User: The target is signal peptidase I from a Leptolyngbya species (PCC 7376), possibly only one domain of it, and the binder is a nanobody. How does the starting design sit?
Target: MVQISGDSMYPTYRDGTRVLVNLDAYLQKTPESKDVVLALHPFKIGVYIIKRVSHVTDDGRYFVVGDNSFSSSDSRGFGPLRLEKILGRVIETRSHE
Starting nanobody: QVQLVESGGGLVQAGGSLRLSCAASGSTFSIYTLGWYRQAPGKERELVAAISSDDYTYYADSVKGRFTISRDNAKNTVYLQMNSLKPEDTAVYYCNFHVQDRRRGRLYDENYWGKGTPVTVSS

Predicted starting complex, target first:
Amino acid sequence: MVQISGDSMYPTYRDGTRVLVNLDAYLQKTPESKDVVLALHPFKIGVYIIKRVSHVTDDGRYFVVGDNSFSSSDSRGFGPLRLEKILGRVIETRSHE
Amino acid sequence: QVQLVESGGGLVQAGGSLRLSCAASGSTFSIYTLGWYRQAPGKERELVAAISSDDYTYYADSVKGRFTISRDNAKNTVYLQMNSLKPEDTAVYYCNFHVQDRRRGRLYDENYWGKGTPVTVSS
């Protein structure tokens, strides 16, 4: 269980929302467009982020963006993520508990 | 197992420039994110600039347009070019090599710090 902090995924996930993360989602398959992922910040030590995969770049990296077009620090600022930065897929708890 | 040595700090007048260098010794691979942090007296250490293993860069808002990070993989060295220096840039500057990622279900977390190089910007 992971708690959302901040507004970058609004309105999909509001600040304070608790979500489940499947940490095994990407052991055998790679992230796809529209997946919401838990990831490590590529530059800030110890910082975790939750963002949506927008697309895979030509060199095989994952461009991640927040759902809130007005408030998100994401790949538009820090660049796309390597697969090794992506820890798991966020899943909704309502339907899949 | 990685040792980092900074150089290039010192005393400079406002508006001046300095170039910091950080050389790595030991076994080094281009897998690390390389960064410069700074810590002024009484303040927390803050990330100033970083460069990823695939050359993406990150800058704190306070230094954008004035500081440039670069690296020379052949020399295992990262640089910070600091231009248009202000008294607010006065701090001890630390270089950092780190990798924090997950492979095959395992989290890898390596983090190495230099001893720091003091920079003083006088008015």

Model: Numbering runs sequentially along each chain. The binder's T33, L47, A50, S52 and Y58 gather around the target's F43, with Y58 also reaching K44. In CDR2, D54 forms a salt bridge with R61, and Y56 lies against G79 and P80. In CDR3, H98 meets I45, while D101 and R103 rest on E84. Q100 touches L40; its side chain hydrogen-bonds to the backbone of G46, and its own backbone bonds with K85. R102's side chain reaches the backbones of L23 and L87, and its backbone pairs with that of E84. These interfaces are models, and the binding effects are computed from them, not measured, so real binding remains unknown.

User: Take S53N+Y58F+H98D+R102W. S53 only grazes R82, Y58 touches F43 and K44, H98 meets I45, and R102 holds L23, L87 and E84. "This variant would impair recognition of the target." True?

Model: True; recognition is predicted to be impaired, by a large margin. The model finds no reliable placement for the variant, so there are no new contacts to read. One likely factor is H98D, which sets a charge where H98 met nonpolar I45, but four mutations arrive together and none can be singled out.

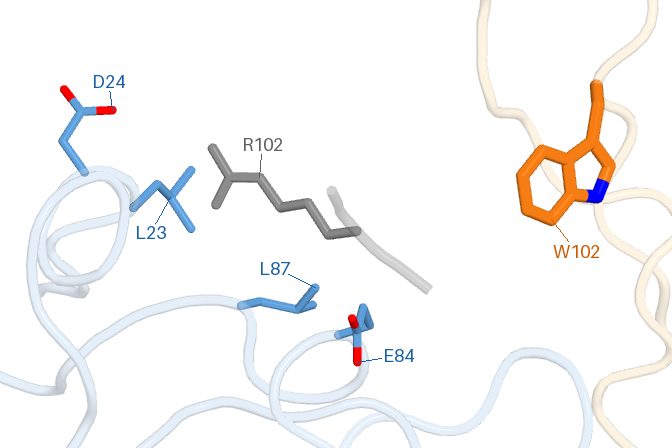
R102W laid onto the parent's pose, with the old side chain gray, the new one orange and target residues L23, D24, E84 and L87 blue. These views use one predicted model apiece and draw its polar contacts as dashes; only those that persist from model to model count as bonds in the text.

User: Back to the parent, then, with Y56R+Y58P. Y56 covers G79 and P80; Y58 covers F43 and K44. Which binds more strongly, variant or parent?

Model: The parent, by a wide margin in the predictions. Again the variant has no dependable pose. Both mutations remove an aromatic ring from the contact surface, which probably hurts, though the pair can't be separated.

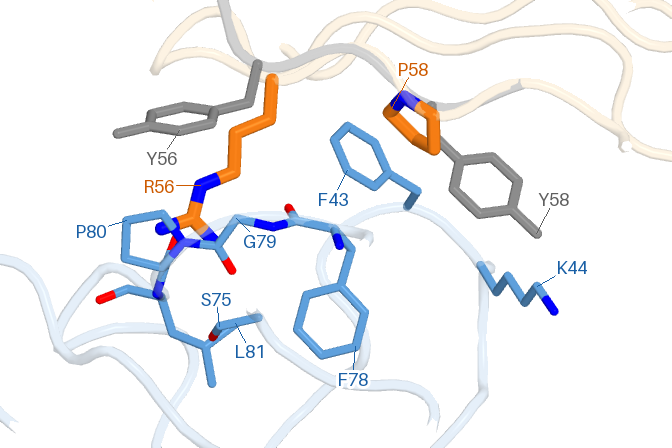
Y56R and Y58P laid onto the parent's pose, near target residues F43, K44, F78, G79 and P80.

User: Next is S53D+D54E+H98F+V99N. S53 grazes R82, D54 pairs with R61, H98 meets I45, and V99 has no steady contact. Does this weaken or strengthen the association?

Model: It is predicted to strengthen it, so all four mutations carry forward into a new parent. D53 forms a salt bridge with R61, and E54 keeps its own there despite sitting near the like-charged D59. F98 spans P42, F43 and I45, and N99 hydrogen-bonds to R82 and K85. Elsewhere, T33's side chain now bonds to the backbone of P42, Y56 also reaches F78, and W113 touches I45, while L47 lets go of F43. The added acid beside R61 plausibly helps, but the gain belongs to the set.

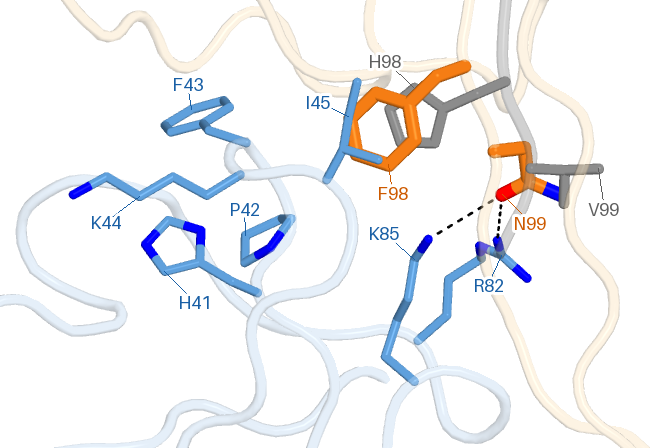
H98F and V99N beside target residues P42, F43, I45, R82 and K85.

User: On that parent, T33Q+E54I+Y56F+F98N. T33 holds P42 and F43, E54 pairs with R61, Y56 covers F78, G79 and P80, and F98 spans P42, F43 and I45. Could this weaken the interaction?

Model: Yes, it likely weakens it, and severely. No trustworthy pose emerges. E54I gives up the negative charge that faced R61, a probable cost, but the other three changes may matter as much.

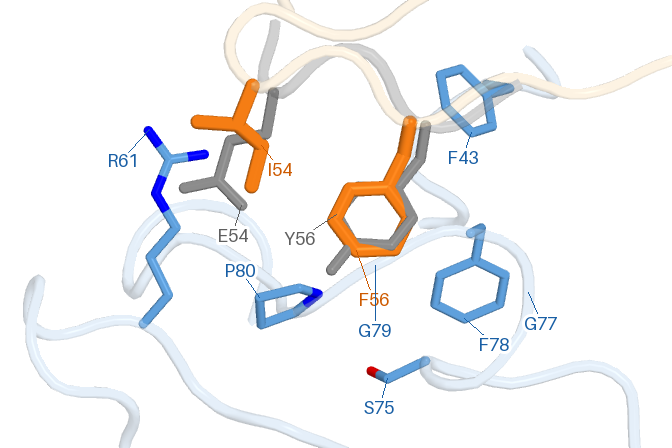
Y56F and E54I near target residues R61, F78, G79 and P80.

User: Say we engineer Y56W+F98Y+Q100D+R102K into the parent. Y56 and F98 sit as before, Q100 bonds with G46 and K85, and R102 holds L23, L87 and E84. Gain, loss or no real change?

Model: A large loss is predicted, again without a usable pose. R102K preserves the positive charge and F98Y the aromatic ring, so neither charge at 102 nor aromaticity at 98 accounts for it. The contacts don't reveal the cause.

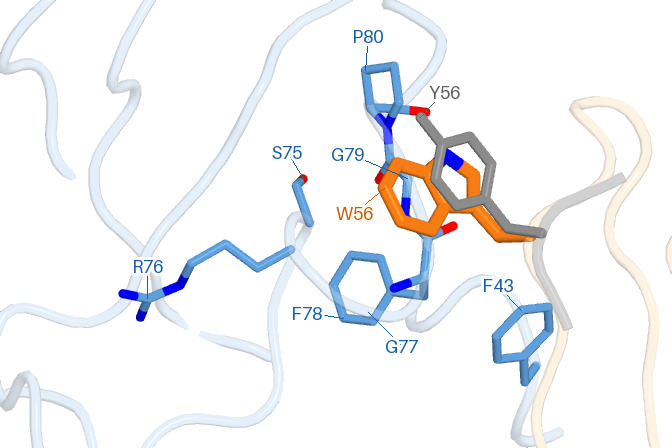
Y56W laid onto the parent's pose, near target residues G77, F78, G79 and P80.

User: "A50Y+F98L+R102Y+R104Y would impair recognition." True? A50 touches F43, F98 and R102 are as before, and R104 has no steady contact.

Model: True; recognition is expected to drop sharply, and the model can't place the variant with confidence. Tyrosine is much larger than the alanine it replaces against F43, so crowding is one possible reason among four mutations.

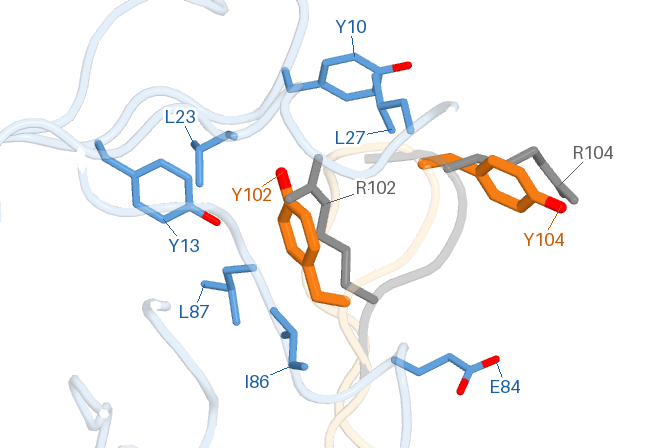
R102Y and R104Y near target residues L23, L27, E84 and L87.

User: Rank A50V+D53Y+N99Y+D101Q against the parent. A50 touches F43, D53 pairs with R61, N99 bonds to R82 and K85, and D101 has a salt bridge with R82 and rests on E84.

Model: The parent is predicted to bind far more strongly. The variant gets no convincing pose. D53Y strips out the charge that paired with R61, which may contribute, but the mutations are not tested apart.

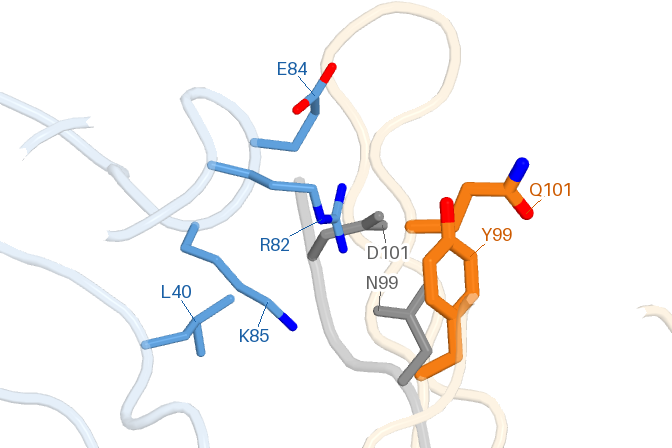
D101Q and N99Y laid onto the parent's pose, beside target residues L40, R82, E84 and K85.

User: Does S52L+Y56W+D101L+R104T weaken or strengthen the association? S52 touches F43, Y56 covers F78, G79 and P80, D101 meets R82 and E84, and R104 touches nothing steadily.

Model: It weakens it greatly, by prediction. This time there are contacts to read: L52 stays on F43, W56 extends to G77, and L101 keeps E84 but loses the salt bridge with R82. T104 still has no steady contact. E54, though unmutated, loses R61 altogether, and that missing charge pair probably outweighs the wider reach of W56.

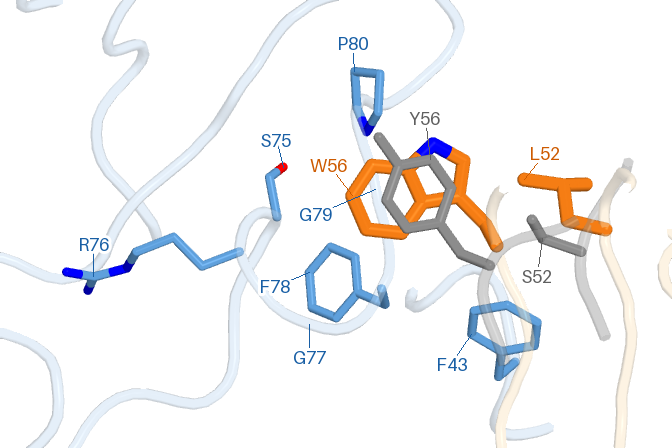
Y56W and S52L near target residues F43, G77, F78, G79 and P80.

User: Could S52H+Y58A+Q100K+R104F weaken the interaction? S52 and Y58 both touch F43, Q100 bonds with G46 and K85, and R104 remains without a steady partner.

Model: Yes, it likely weakens it, clearly though less drastically. H52 covers P42 and F43 and its side chain bonds to the backbone of F78; A58 still touches F43. K100 meets L40 and Y48 and keeps its backbone bond with K85, but loses G46. F104 finds no steady contact. D53 gains a salt bridge with R82, yet E54 again loses R61, a plausible cost that the new contacts don't repay.

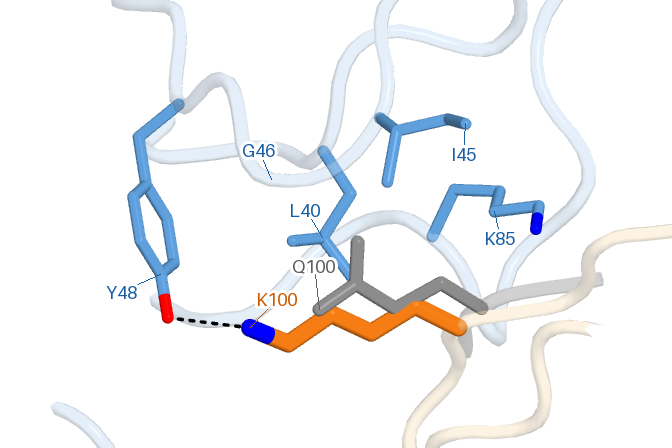
Q100K near target residues L40, G46, Y48 and K85.

User: Say we engineer Y56Q+D101E+R102I+L107F. Y56, D101 and R102 have the contacts already described, and L107 grazes L40, Y48 and L87. Gain, loss or no real change?

Model: A large loss, by prediction. Q56 swaps its contacts with F78, G79 and P80 for a hydrogen bond to R61. E101 keeps E84 but not the salt bridge with R82. I102 retains the backbone pairing with E84 and touches L87, but its side chain can't hydrogen-bond to L23 and L87, a likely part of the loss. F107 settles on L40. D53 shifts from R61 to R82, Q100 gains I45, and N99 loses R82.

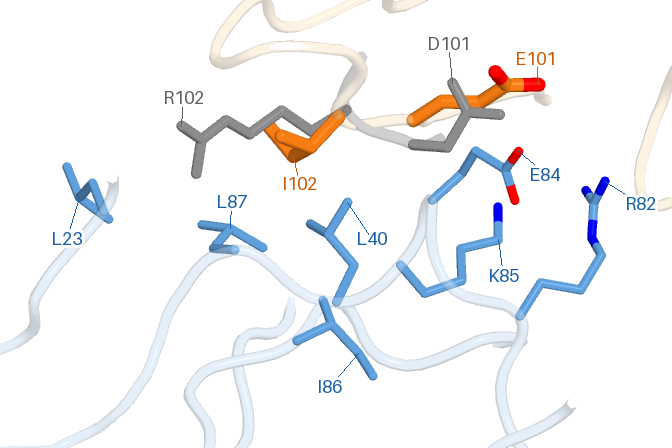
R102I and D101E near target residues L23, R82, E84 and L87.

User: "I51L+F98L would impair recognition." True? I51 only grazes F43, while F98 spans P42, F43 and I45.

Model: True; a severe impairment is predicted, with no pose worth trusting. Leucine is nonpolar like phenylalanine but lacks the aromatic ring, so the loss may lie at 98. I51L prevents a firm assignment.

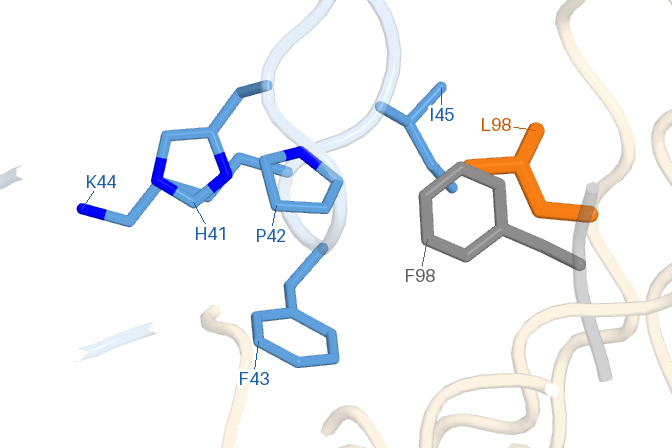
F98L beside target residues P42, F43 and I45.

User: Which should bind more strongly, the parent or S52N+F98R+N99D+Q100Y? S52 touches F43, F98 its nonpolar patch, N99 bonds to R82 and K85, and Q100 to G46 and K85.

Model: The parent, by a large predicted margin; the variant's pose is unresolved. F98R puts a charge where a nonpolar ring met P42, F43 and I45, a probable mismatch. N99D offers an acid near R82 and K85, but that doesn't rescue the combination.

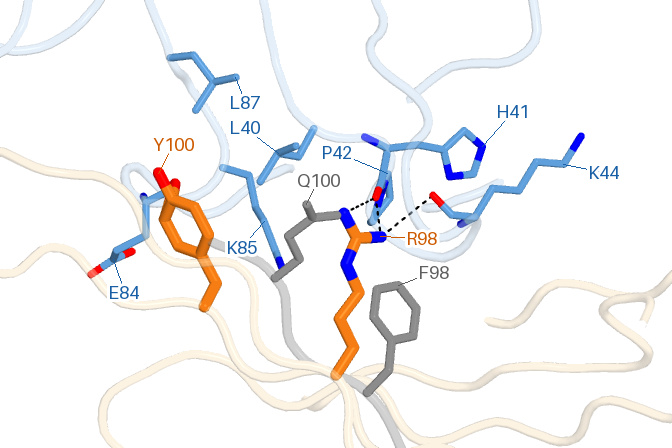
F98R and Q100Y near target residues L40, P42, K44 and K85.

User: Does I31R+D101Y weaken or strengthen the association? I31 grazes R82; D101 pairs with R82 and rests on E84.

Model: It is predicted to strengthen it, so R31 and Y101 join the earlier four mutations in the parent. R31 lies on R82 despite the like charge and forms a salt bridge with E84. Y101 keeps E84 but gives up the salt bridge with R82, which D53 now makes. R103 also pairs with E84, while N99 loses R82. The new opposite-charge pairing at E84 is a reasonable explanation, though the two mutations aren't separated.

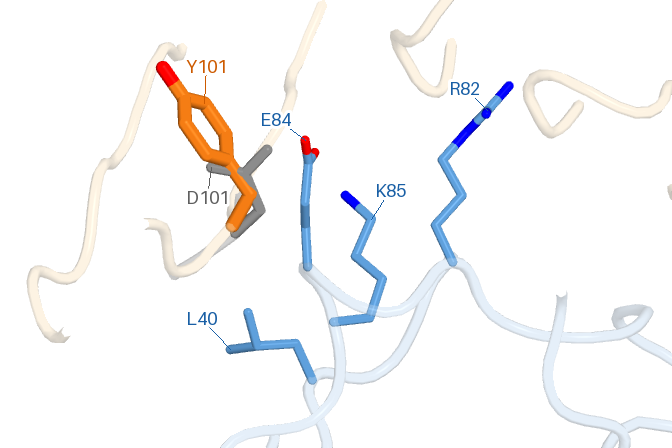
D101Y near target residues L40, R82, E84 and K85.

User: Could R31Y+A50V+Q100V+R102F weaken the interaction? R31 pairs with E84, A50 touches F43, Q100 holds L40, G46 and K85, and R102 holds L23, L87 and E84.

Model: Yes, a clear weakening is predicted. Y31 still touches R82 but loses the salt bridge with E84. V50 stays on F43. V100 keeps L40 and the backbone bond with K85 but loses G46; F102 keeps E84 and L87 contacts but loses its side-chain bonds to L23 and L87. W113 also leaves I45. The new side chains can't replace those lost polar links, which likely matters.

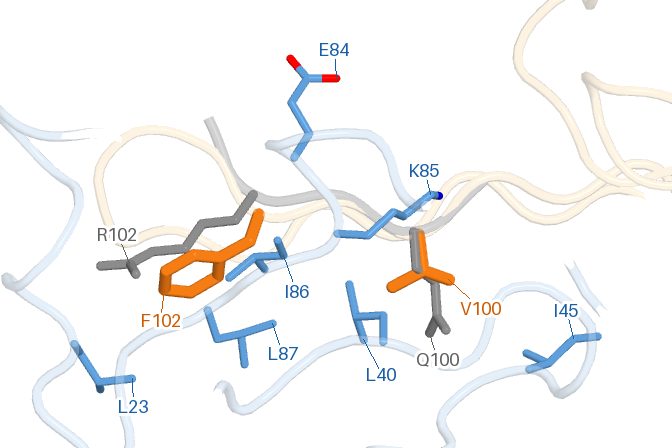
R102F and Q100V near target residues L23, L40, E84 and L87.

User: Say we engineer T33S+N96V. T33 bonds to the backbone of P42 and touches F43; N96 just brushes I45. Gain, loss or no real change?

Model: A loss, by prediction. S33 keeps F43 but not the bond to P42, and V96 still only brushes I45. Y37 gains side-chain bonds to the backbones of F43 and I45 and touches I45, but N99 loses K85 and Q100 loses G46. The new bonds apparently don't compensate.

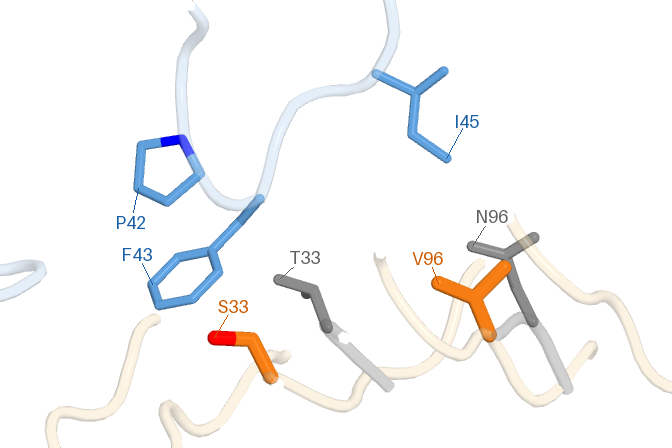
T33S and N96V near target residues P42, F43 and I45.

User: "G105A+L107V would impair recognition." True? G105 brushes L27, and L107 touches L40.

Model: Not true; recognition is predicted to stay steady, and the parent is retained. A105 makes firmer contact with L27, and V107 touches L40 and L87. Meanwhile R102 trades its side-chain bonds to L23 and L87 for one to the backbone of I86, and R103 loses its salt bridge with E84. Added nonpolar contact may offset the lost polar links.

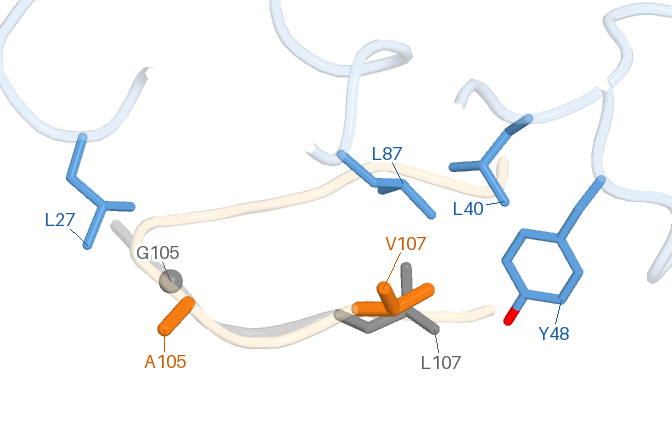
L107V and G105A near target residues L27, L40, Y48 and L87.

User: Which design stands as the overall best?

Model: The parent carrying I31R+S53D+D54E+H98F+V99N+D101Y. It is predicted to bind far more strongly than the starting design, with moderate confidence in its modelled interface.
Final nanobody: QVQLVESGGGLVQAGGSLRLSCAASGSTFSRYTLGWYRQAPGKERELVAAISDEDYTYYADSVKGRFTISRDNAKNTVYLQMNSLKPEDTAVYYCNFFNQYRRRGRLYDENYWGKGTPVTVSS

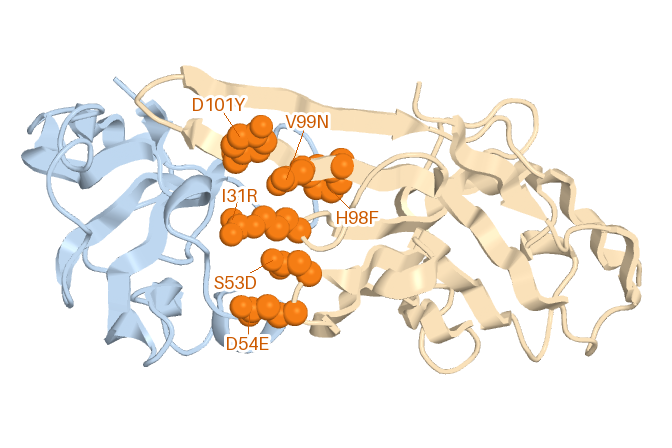
The whole final complex, with the target pale blue, the binder pale orange and the side chains that differ from the start shown as orange spheres.

User: So what does this target want from a binder?

Model: The predictions favor three things. First, a nonpolar patch around P42, F43 and I45 wants a close fit: phenylalanine at 98, with A50, S52, T33 and Y58 kept around F43. No replacement tried at these positions appears in an improved variant. Y56 likewise remains the best choice seen over F78, G79 and P80.

Second, charges should be matched. Acids at 53 and 54 suit R61 and R82, and arginine at 31 suits E84. Variants that lose these charges fare worse, though always alongside other changes.

Third, CDR3 should keep its polar anchors: Q100 for G46 and K85, and R102 for L23, L87 and E84. Even lysine at 102 appears only in a losing combination. N99 and Y101 belong to the best design, but their separate contributions are unknown. Positions 105 and 107 seem to tolerate small nonpolar changes, at least as G105A+L107V.

What to avoid is a charge at 98, bulk at 50, or extra contacts bought by giving up the E54–R61 pair. These remain leanings, since every variant combines mutations and none isolates a single residue's effect.